# Antibody variants against an Agrococcus TIGR02453 family protein

The target is a TIGR02453 family protein from Agrococcus. Its site is largely helical and rich in acidic side chains, with exposed nonpolar patches and contributions from strands and the N-terminal loop. The binder is an antibody Fv. All structures and binding outcomes here are computational predictions from a model, not measured results.

Target sequence: MPFDGFSPESFAFYADLEAHNERPWWLEHKHRYDEHVRAPFEALAEELEPVASAVKVYRPYRDVRFAHDKTPYKTRQGLFAQRAPGIGWFLNLDATGVSMGGGFFGDASFTKAYRAAVEAVAAGTELEGIVRELEAAGYELGGERVKTAPRGVDPAHPRIELLRYRFLTARRHLTPEQAGGPELLDALFDTVDDLQPLVQWAVENVAPKR

Starting design: VH: QVQLQESGPGLVKPSETLSLTCTVSGFPVSSGSWHWVRQAPGKGLEWLGVINQFGDTNYNTPFTSRLTISVDTSKNQFSLKLSSVTAADTAVYYCARQKRMALAHWGQGTLVTVSS VL: EIVLTQSPDFQSVTPKEKVTITCRASQSVGHQLHWYQQKPDQSPKLLIKHGSLLVSGIPSRFSGSGSGTDFTLTINSLEAEDAATYYCQQTMKSPQTFGQGTKLEIK

Backbone model:
Amino acid sequence: MPFDGFSPESFAFYADLEAHNERPWWLEHKHRYDEHVRAPFEALAEELEPVASAVKVYRPYRDVRFAHDKTPYKTRQGLFAQRAPGIGWFLNLDATGVSMGGGFFGDASFTKAYRAAVEAVAAGTELEGIVRELEAAGYELGGERVKTAPRGVDPAHPRIELLRYRFLTARRHLTPEQAGGPELLDALFDTVDDLQPLVQWAVENVAPKR
Amino acid sequence: QVQLQESGPGLVKPSETLSLTCTVSGFPVSSGSWHWVRQAPGKGLEWLGVINQFGDTNYNTPFTSRLTISVDTSKNQFSLKLSSVTAADTAVYYCARQKRMALAHWGQGTLVTVSS
Amino acid sequence: EIVLTQSPDFQSVTPKEKVTITCRASQSVGHQLHWYQQKPDQSPKLLIKHGSLLVSGIPSRFSGSGSGTDFTLTINSLEAEDAATYYCQQTMKSPQTFGQGTKLEIK
């Protein structure tokens, strides 16, 4: 089925789930998830096949075996269009709307490679330019950020603000009204284009060389 | 404003290699996805291939053994090489930039004639 | 490979008439179908992206509809400058493909 946008029912489902995150409620309301969340996400993943060879629609279940929060279901639905492991484009839906963007995230080896690249003059200056353009276009940076200089980094480094990120994404948010209808596809492909420099930078500077 | 301009020889002998360059202005070639499309006289559009910002290429099936698309970032250009040409390769060749999956910007096209 | 079949191949039309051109894909392309106009001795020009989204600067008499396998380009109240060849293109699967074209002429 071709993607025709998200209905108000997609967002209402997550608003209700936030108040009723229990298995009996989920089982009673799973038809809403299947019709208004999973099916549109699967259709959207198909539309993204030209962008990436692998597009993953995430499962709705939380792994709570080692979590303090024991609620069994995620309060958002996501997908990831992969350029390389941990590097690519994403879209997420929750009760507040749709977030879309790109970048990278991964383990400590990704963080180490990222920080080395940001410290280097050529790659670091390139990233500053990419980030400036993304922020000017209305994207917000994301990624886990330490409050002080990372261990072994000069707190006065000219790119200290970027060095505080463990991984780096840029994203924008659409309200439920903005995410309705097929115009969402145009916004998504525009976001894919806008994030290409960051995704490319990450492939060149963060991705494992193997 | 992104602008594209094809350049190269207008006449190529059979069995030789057709070589064209597309000069890009207003956008870095390293940050886009770039296509070659051709049109034989009086015929329709034929997609030849694409190179993306990562250097990945995809070629139309009949051309996989003869076609090379490449990028020169220092000159802000991308190029086409088509080996072992015949008269069937006579066409207008267009370069184009992909935006939102569609070919939003096109060069003017250049006629290449394959003749002895 | 996905084959795009346009209909008709050729149509002679009178100004102010409504014109409908179809494009049928041999398998689903979702919304990854785009329409181009090519006037004689000119480069193709993008009209419609993703089946139905009109490109900025294109007159509102042009519209597109459809998804999956069946797509339609409509010119509502044809004008003389619309005499051209029209192509659909799919970008869902490699190799990307074009339809064979539909030539419109003015009577």

Binder residues carry the prefix H: (heavy) or L: (light), and target residues have none. Numbering runs sequentially along each chain rather than by an antibody scheme. Each candidate is built on, and compared with, the best design so far.

## H:S31R

The first candidate carries H:S31R in CDR-H1 and is far more likely to bind, by the model. Serine only grazes Q196, whereas arginine lies against P197 and forms a salt bridge with E133. Its length and positive charge probably both help, and the change is kept.

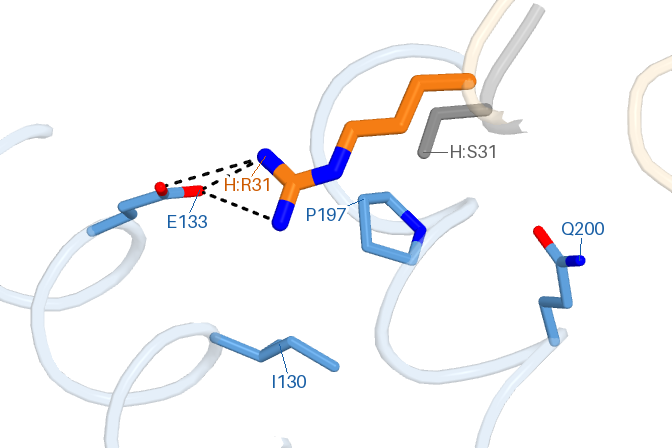
H:S31R near E133 and P197, with the old side chain gray, the new one orange and target residues blue. In every panel, a dashed line is a polar contact in that particular model; the text follows the consensus of the predictions, so the two can differ.

## H:F54H

With H:F54H in CDR-H2, the model finds binding far less likely. Phenylalanine nestles among R83, W89, V199 and Q200, while the histidine variant cannot be placed reliably. A smaller, more polar ring presumably suits this partly hydrophobic patch poorly, and phenylalanine stays.

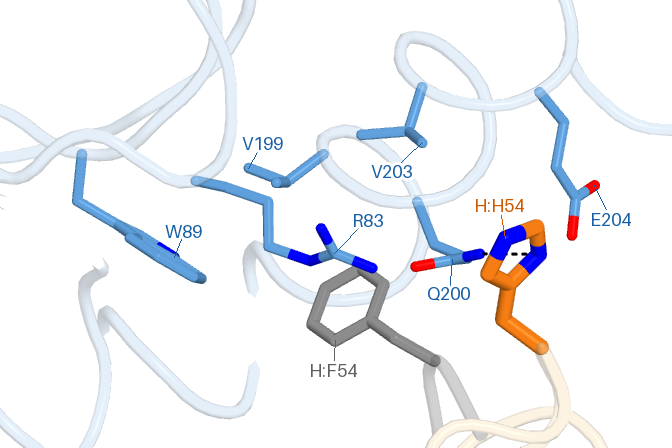
H:F54H with target R83, W89, V199 and Q200.

## H:D56E and L:H31Y

Pairing H:D56E in CDR-H2 with L:H31Y in CDR-L1 lowers the predicted likelihood of binding. Glutamate preserves the salt bridge to R83. Tyrosine still rests on P2, F3 and L185, but lacks histidine's side-chain hydrogen bonds to D4, E47 and the F3 backbone. That loss may matter, though either change could be responsible. Neither is kept.

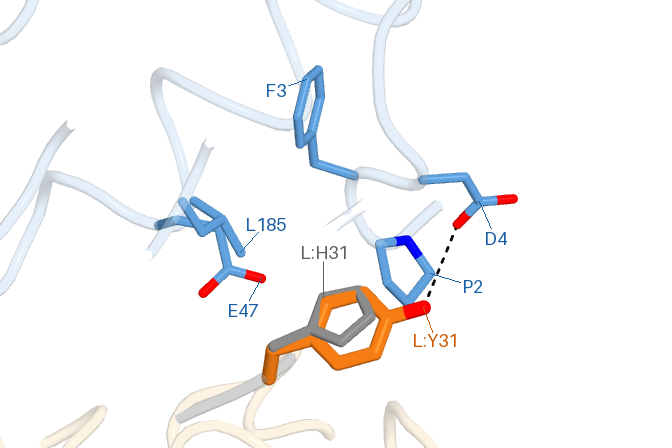
L:H31Y among target P2, F3, D4, E47 and L185.

## H:D56S and H:R100K

A candidate combining H:D56S with H:R100K in CDR-H3 is less likely to bind, by the model, and is set aside. Salt bridges from H:D56 to R83 and from H:R100 to D186 and D190 disappear. The antibody sits differently, with serine hydrogen-bonding to D194 and lysine pairing with E47. Arginine's broad guanidinium may span two carboxylates better than lysine can, but its share is not isolated.

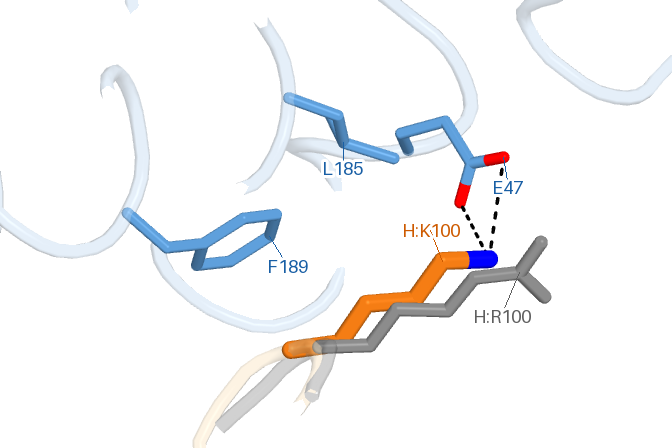
H:R100K near E47, L185 and F189, with the old binder laid onto the new pose.

## L:H31R and L:S94F

Together, L:H31R and the CDR-L3 change L:S94F make binding more likely in the model, and both carry forward. Arginine turns the hydrogen bond with D4 into a salt bridge, holds the F3 backbone and reaches P182. Phenylalanine brushes P50, where serine had no lasting contact. The added charge suits this acidic surface, but the gain belongs to the pair.

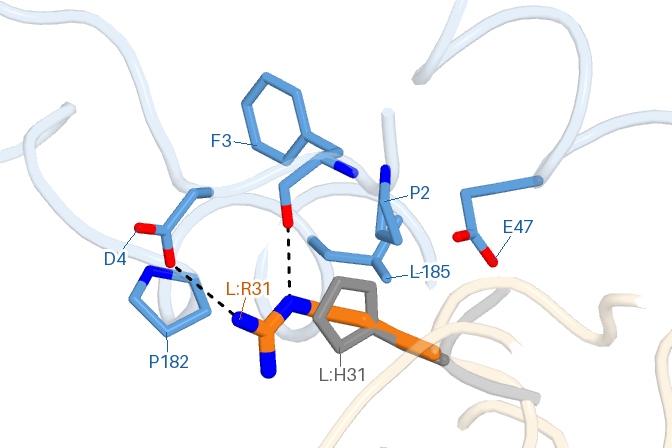
L:H31R with target F3, D4, E47, P182 and L185.

## L:F94K

L:F94K leaves the candidate far less likely to bind, by the model. Either side chain only skims P50, although elsewhere H:F54 loses contact with W89 and L:H50 with D186. The local contacts do not explain so large a drop. Phenylalanine is retained.

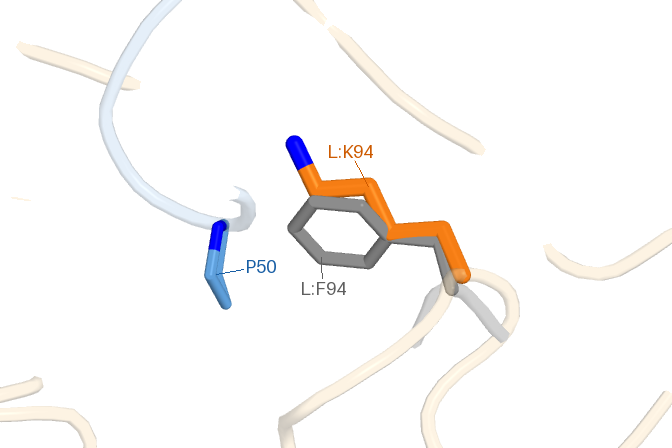
L:F94K beside target P50.

## L:T91D

The modelled chance of binding falls sharply with L:T91D in CDR-L3. Threonine makes only glancing contact with P50, and the variant has no dependable pose. A carboxylate may be costly to shelter between the antibody and an acidic target. The change is dropped.

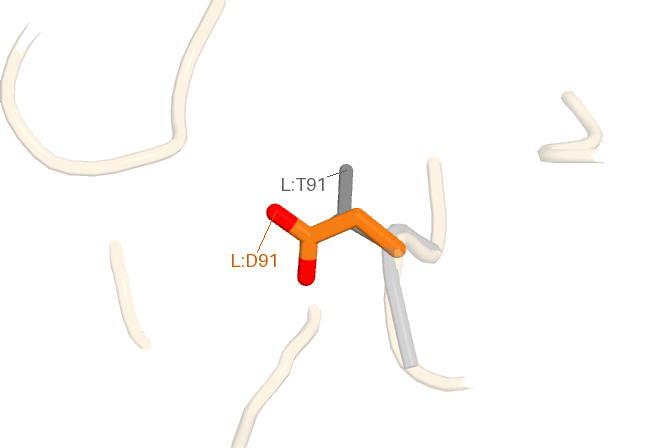
L:T91D laid onto the earlier design's pose, with no target residue close enough to draw.

## L:K49Y and L:M92Y

Combining the framework change L:K49Y with L:M92Y in CDR-L3 makes binding less likely, by the model. The L:K49 salt bridge to D186 goes, though L:H50 gains a hydrogen bond there. L:Y92 stays against E46 and trades methionine's E47 contact for a hydrogen bond to E49, which loses its salt bridge with L:K93. The lost ion pairs plausibly account for the decline, and neither change is kept.

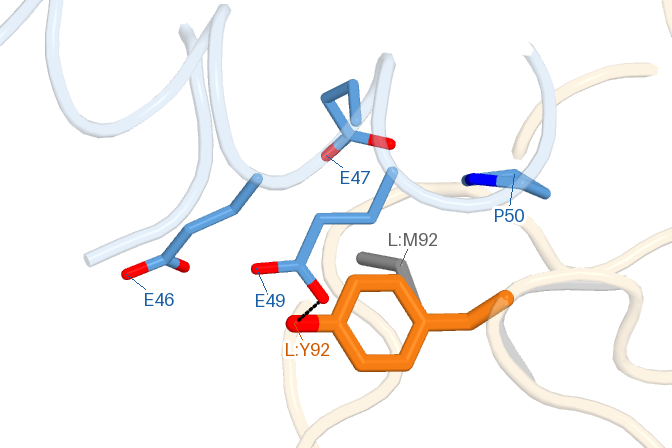
L:M92Y with target E46, E47, E49 and P50.

## H:Q53E and L:T91N

With H:Q53E in CDR-H2 and L:T91N, the model rates binding about as likely as before. Glutamate keeps glutamine's contact with Q196 but sits near the like charge of D193. Asparagine, neutral like threonine, remains at the edge of P50. New packing of H:M101 against V51 and L:M92 against P50 may offset any repulsion. The best design so far stands.

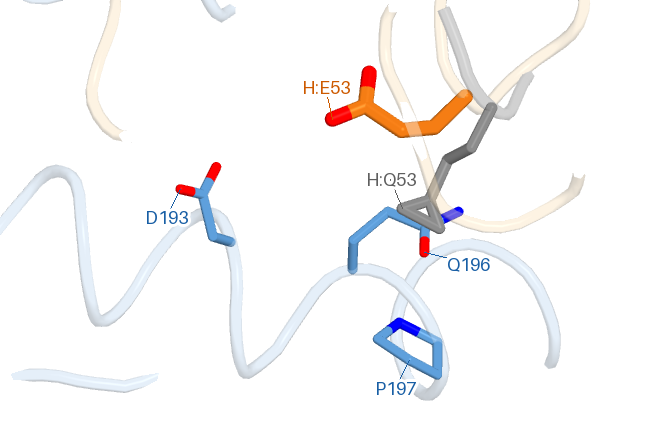
H:Q53E near target D193, Q196 and P197.

## H:Q53V and L:H50V

H:Q53V with L:H50V in CDR-L2 leaves the predicted chance of binding essentially level. H:V53 adds Q200 to the Q196 contact, while L:V50 touches L185 in place of D186 and F189. One set of packing contacts appears to substitute for another, and the pair is not adopted.

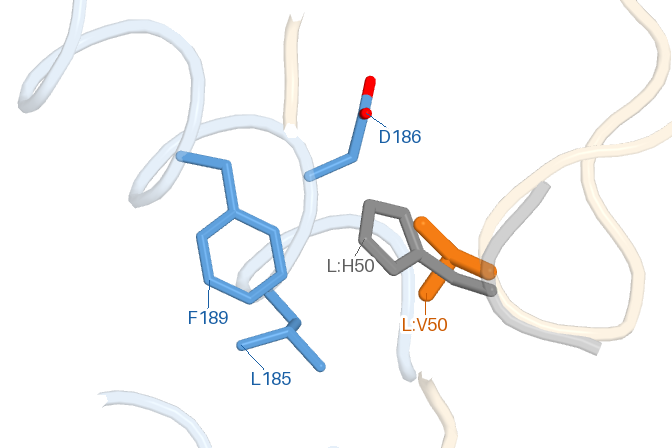
L:H50V with target L185, D186 and F189.

## L:R31L

The L:R31L candidate is about equally likely to bind, by the model. Leucine gives up the D4 salt bridge and the hydrogen bond to F3, but lies against P2, F3 and E47 and keeps its backbone bond to E47. Nonpolar packing apparently compensates, so charge seems dispensable here. Arginine stays.

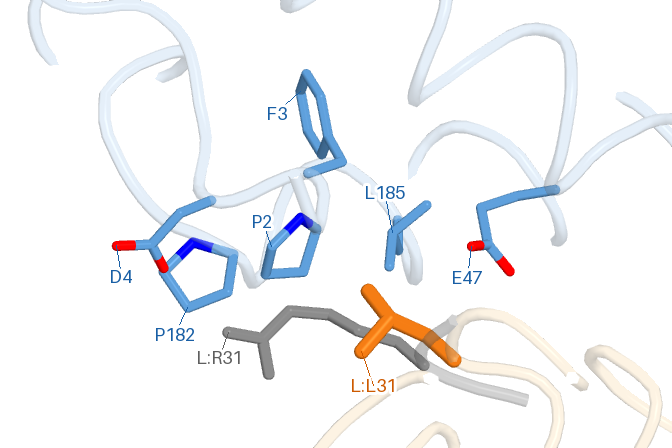
L:R31L among target P2, F3, D4 and E47.

## H:F54Y and L:G30E

Introducing H:F54Y alongside L:G30E in CDR-L1 makes binding far less likely in the model. No trustworthy pose emerges, and both are discarded. Tyrosine's hydroxyl may disturb the fit of H:F54 against W89 and V199, while glutamate brings negative charge where glycine skirted P2 and E47. Either could do the damage.

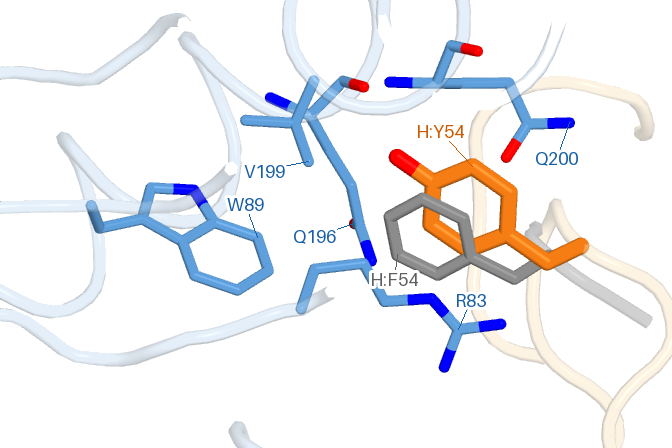
H:F54Y laid onto the earlier design's pose, near R83, W89, V199 and Q200.

## H:M101K and L:T91F

For H:M101K in CDR-H3 together with L:T91F, the predicted likelihood of binding drops steeply. Methionine had covered P50 and F189, with threonine also bordering P50, and the variant cannot be positioned with confidence. Lysine may bury a charge on nonpolar surface, and phenylalanine may crowd the same space. Neither carries forward.

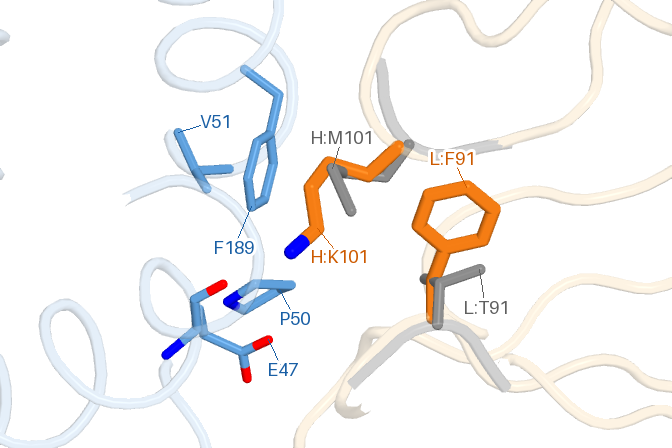
H:M101K and L:T91F laid onto the earlier design's pose, near E47, P50, V51 and F189.

## L:G30A and L:S52V

A candidate with L:G30A and the CDR-L2 change L:S52V is more likely to bind, by the model, and becomes the best design so far. Glycine and serine had only marginal contacts, whereas alanine meets E46 and valine settles on P182. Neighbours adjust, with L:R31 exchanging P182 packing for E47, L:H50 moving from D186 to L185, and H:M101 gaining V51. Small nonpolar additions seem to improve the fit, though their separate contributions are unknown.

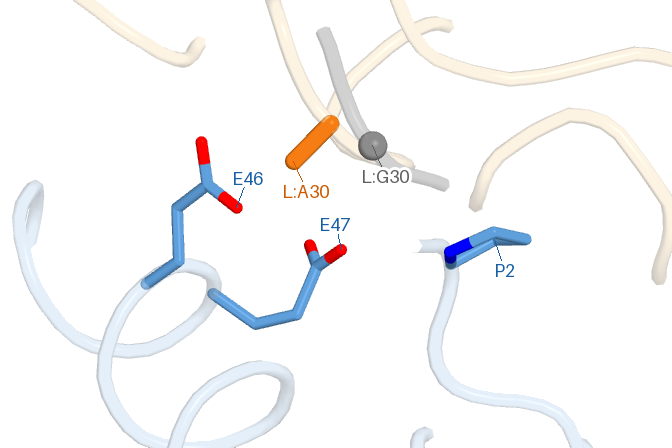
L:G30A with target P2, E46 and E47.

## H:Q53L and L:R31W

The model judges H:Q53L plus L:R31W far less likely to bind, and the pair is dropped. Leucine touches Q196 and Q200 but loses the backbone hydrogen bond to Q200. Tryptophan gains P2 and forfeits the D4 salt bridge, while the L:A30 contact with E46, the H:M101 contact with V51 and the L:H50 contact with L185 vanish. The bulky indole may unsettle the surrounding fit, but leucine could contribute.

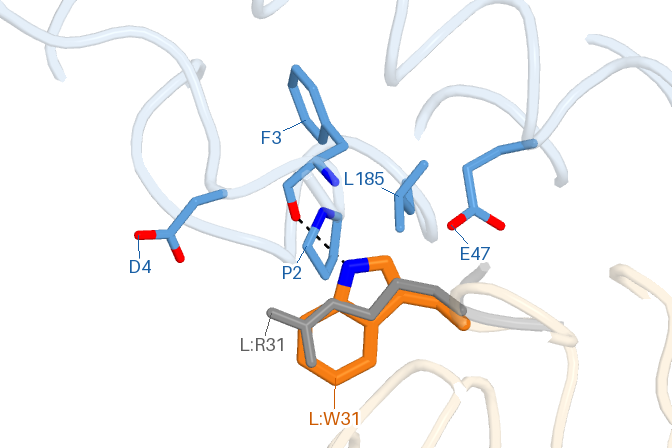
L:R31W among target P2, F3, D4, E47 and L185.

## H:Q53T

H:Q53T makes little difference to the modelled likelihood of binding. A hydrogen bond to Q196 replaces glutamine's packing against Q196 and P197 and its backbone bond to Q200. The position appears to accept several ways of meeting this helix, and glutamine is retained.

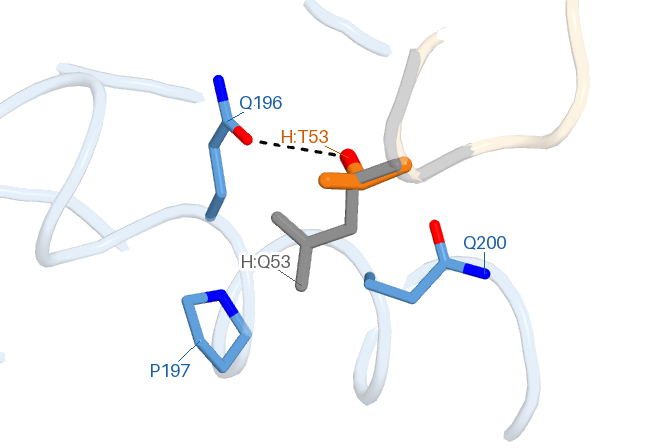
H:Q53T near target Q196, P197 and Q200.

## L:R31Y

With L:R31Y, the candidate is less likely to bind, by the model. Tyrosine adds packing against P2 and F3, but the D4 salt bridge becomes a hydrogen bond and L:H50 leaves L185. Since leucine does without that salt bridge at no evident cost, the large, rigid ring is the likelier problem. The change is not kept.

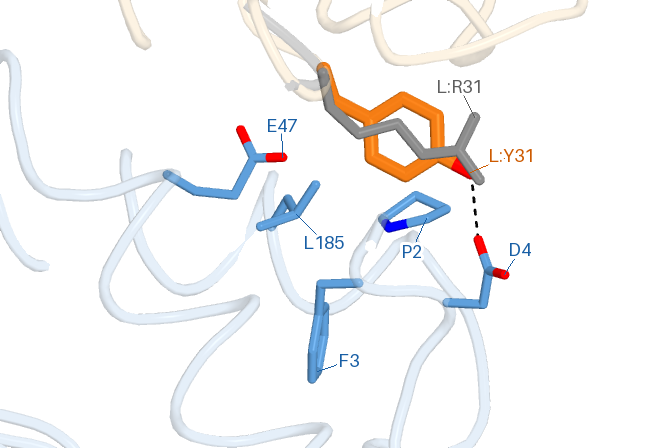
L:R31Y among target P2, F3, D4, E47 and L185.

## The resulting design

The best design overall carries H:S31R, L:G30A, L:H31R, L:S52V and L:S94F. By the model, it is far more likely to bind than the start, and its interface is predicted with confidence.

Final design: VH: QVQLQESGPGLVKPSETLSLTCTVSGFPVSRGSWHWVRQAPGKGLEWLGVINQFGDTNYNTPFTSRLTISVDTSKNQFSLKLSSVTAADTAVYYCARQKRMALAHWGQGTLVTVSS VL: EIVLTQSPDFQSVTPKEKVTITCRASQSVARQLHWYQQKPDQSPKLLIKHGVLLVSGIPSRFSGSGSGTDFTLTINSLEAEDAATYYCQQTMKFPQTFGQGTKLEIK

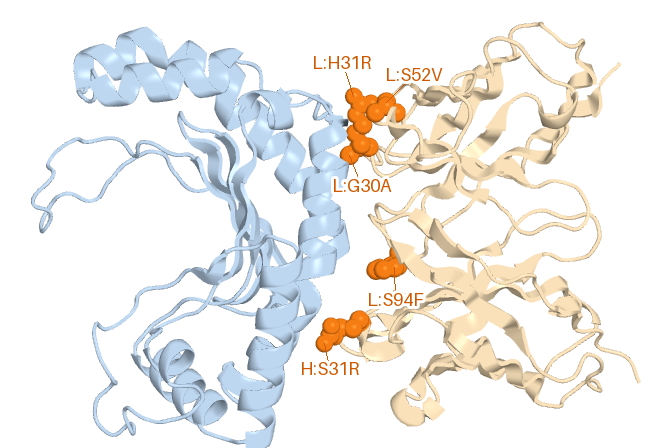
The whole final complex, with the target pale blue, the binder pale orange and side chains that differ from the start as orange spheres.

## What this target wants from a binder

The predictions favor complementary charges around well-fitted nonpolar contacts. The clearest single-change evidence supports arginine at H:31, reaching E133, and phenylalanine at H:54, against W89 and V199. Paired changes suggest preserving H:R100 at D186 and D190, L:K49 at D186, H:D56 at R83, and H:M101 on P50, V51 and F189.

On the light chain, the model favors arginine or leucine at L:31, small nonpolar residues at L:30 and L:52 taken together, a small neutral residue at L:91, and phenylalanine over lysine at L:94. H:53 appears comparatively permissive. The predictions disfavor histidine at H:54, aspartate at L:91 and large aromatic rings at L:31, and, less certainly, tyrosine at H:54, an acid at L:30 or a charge at H:101.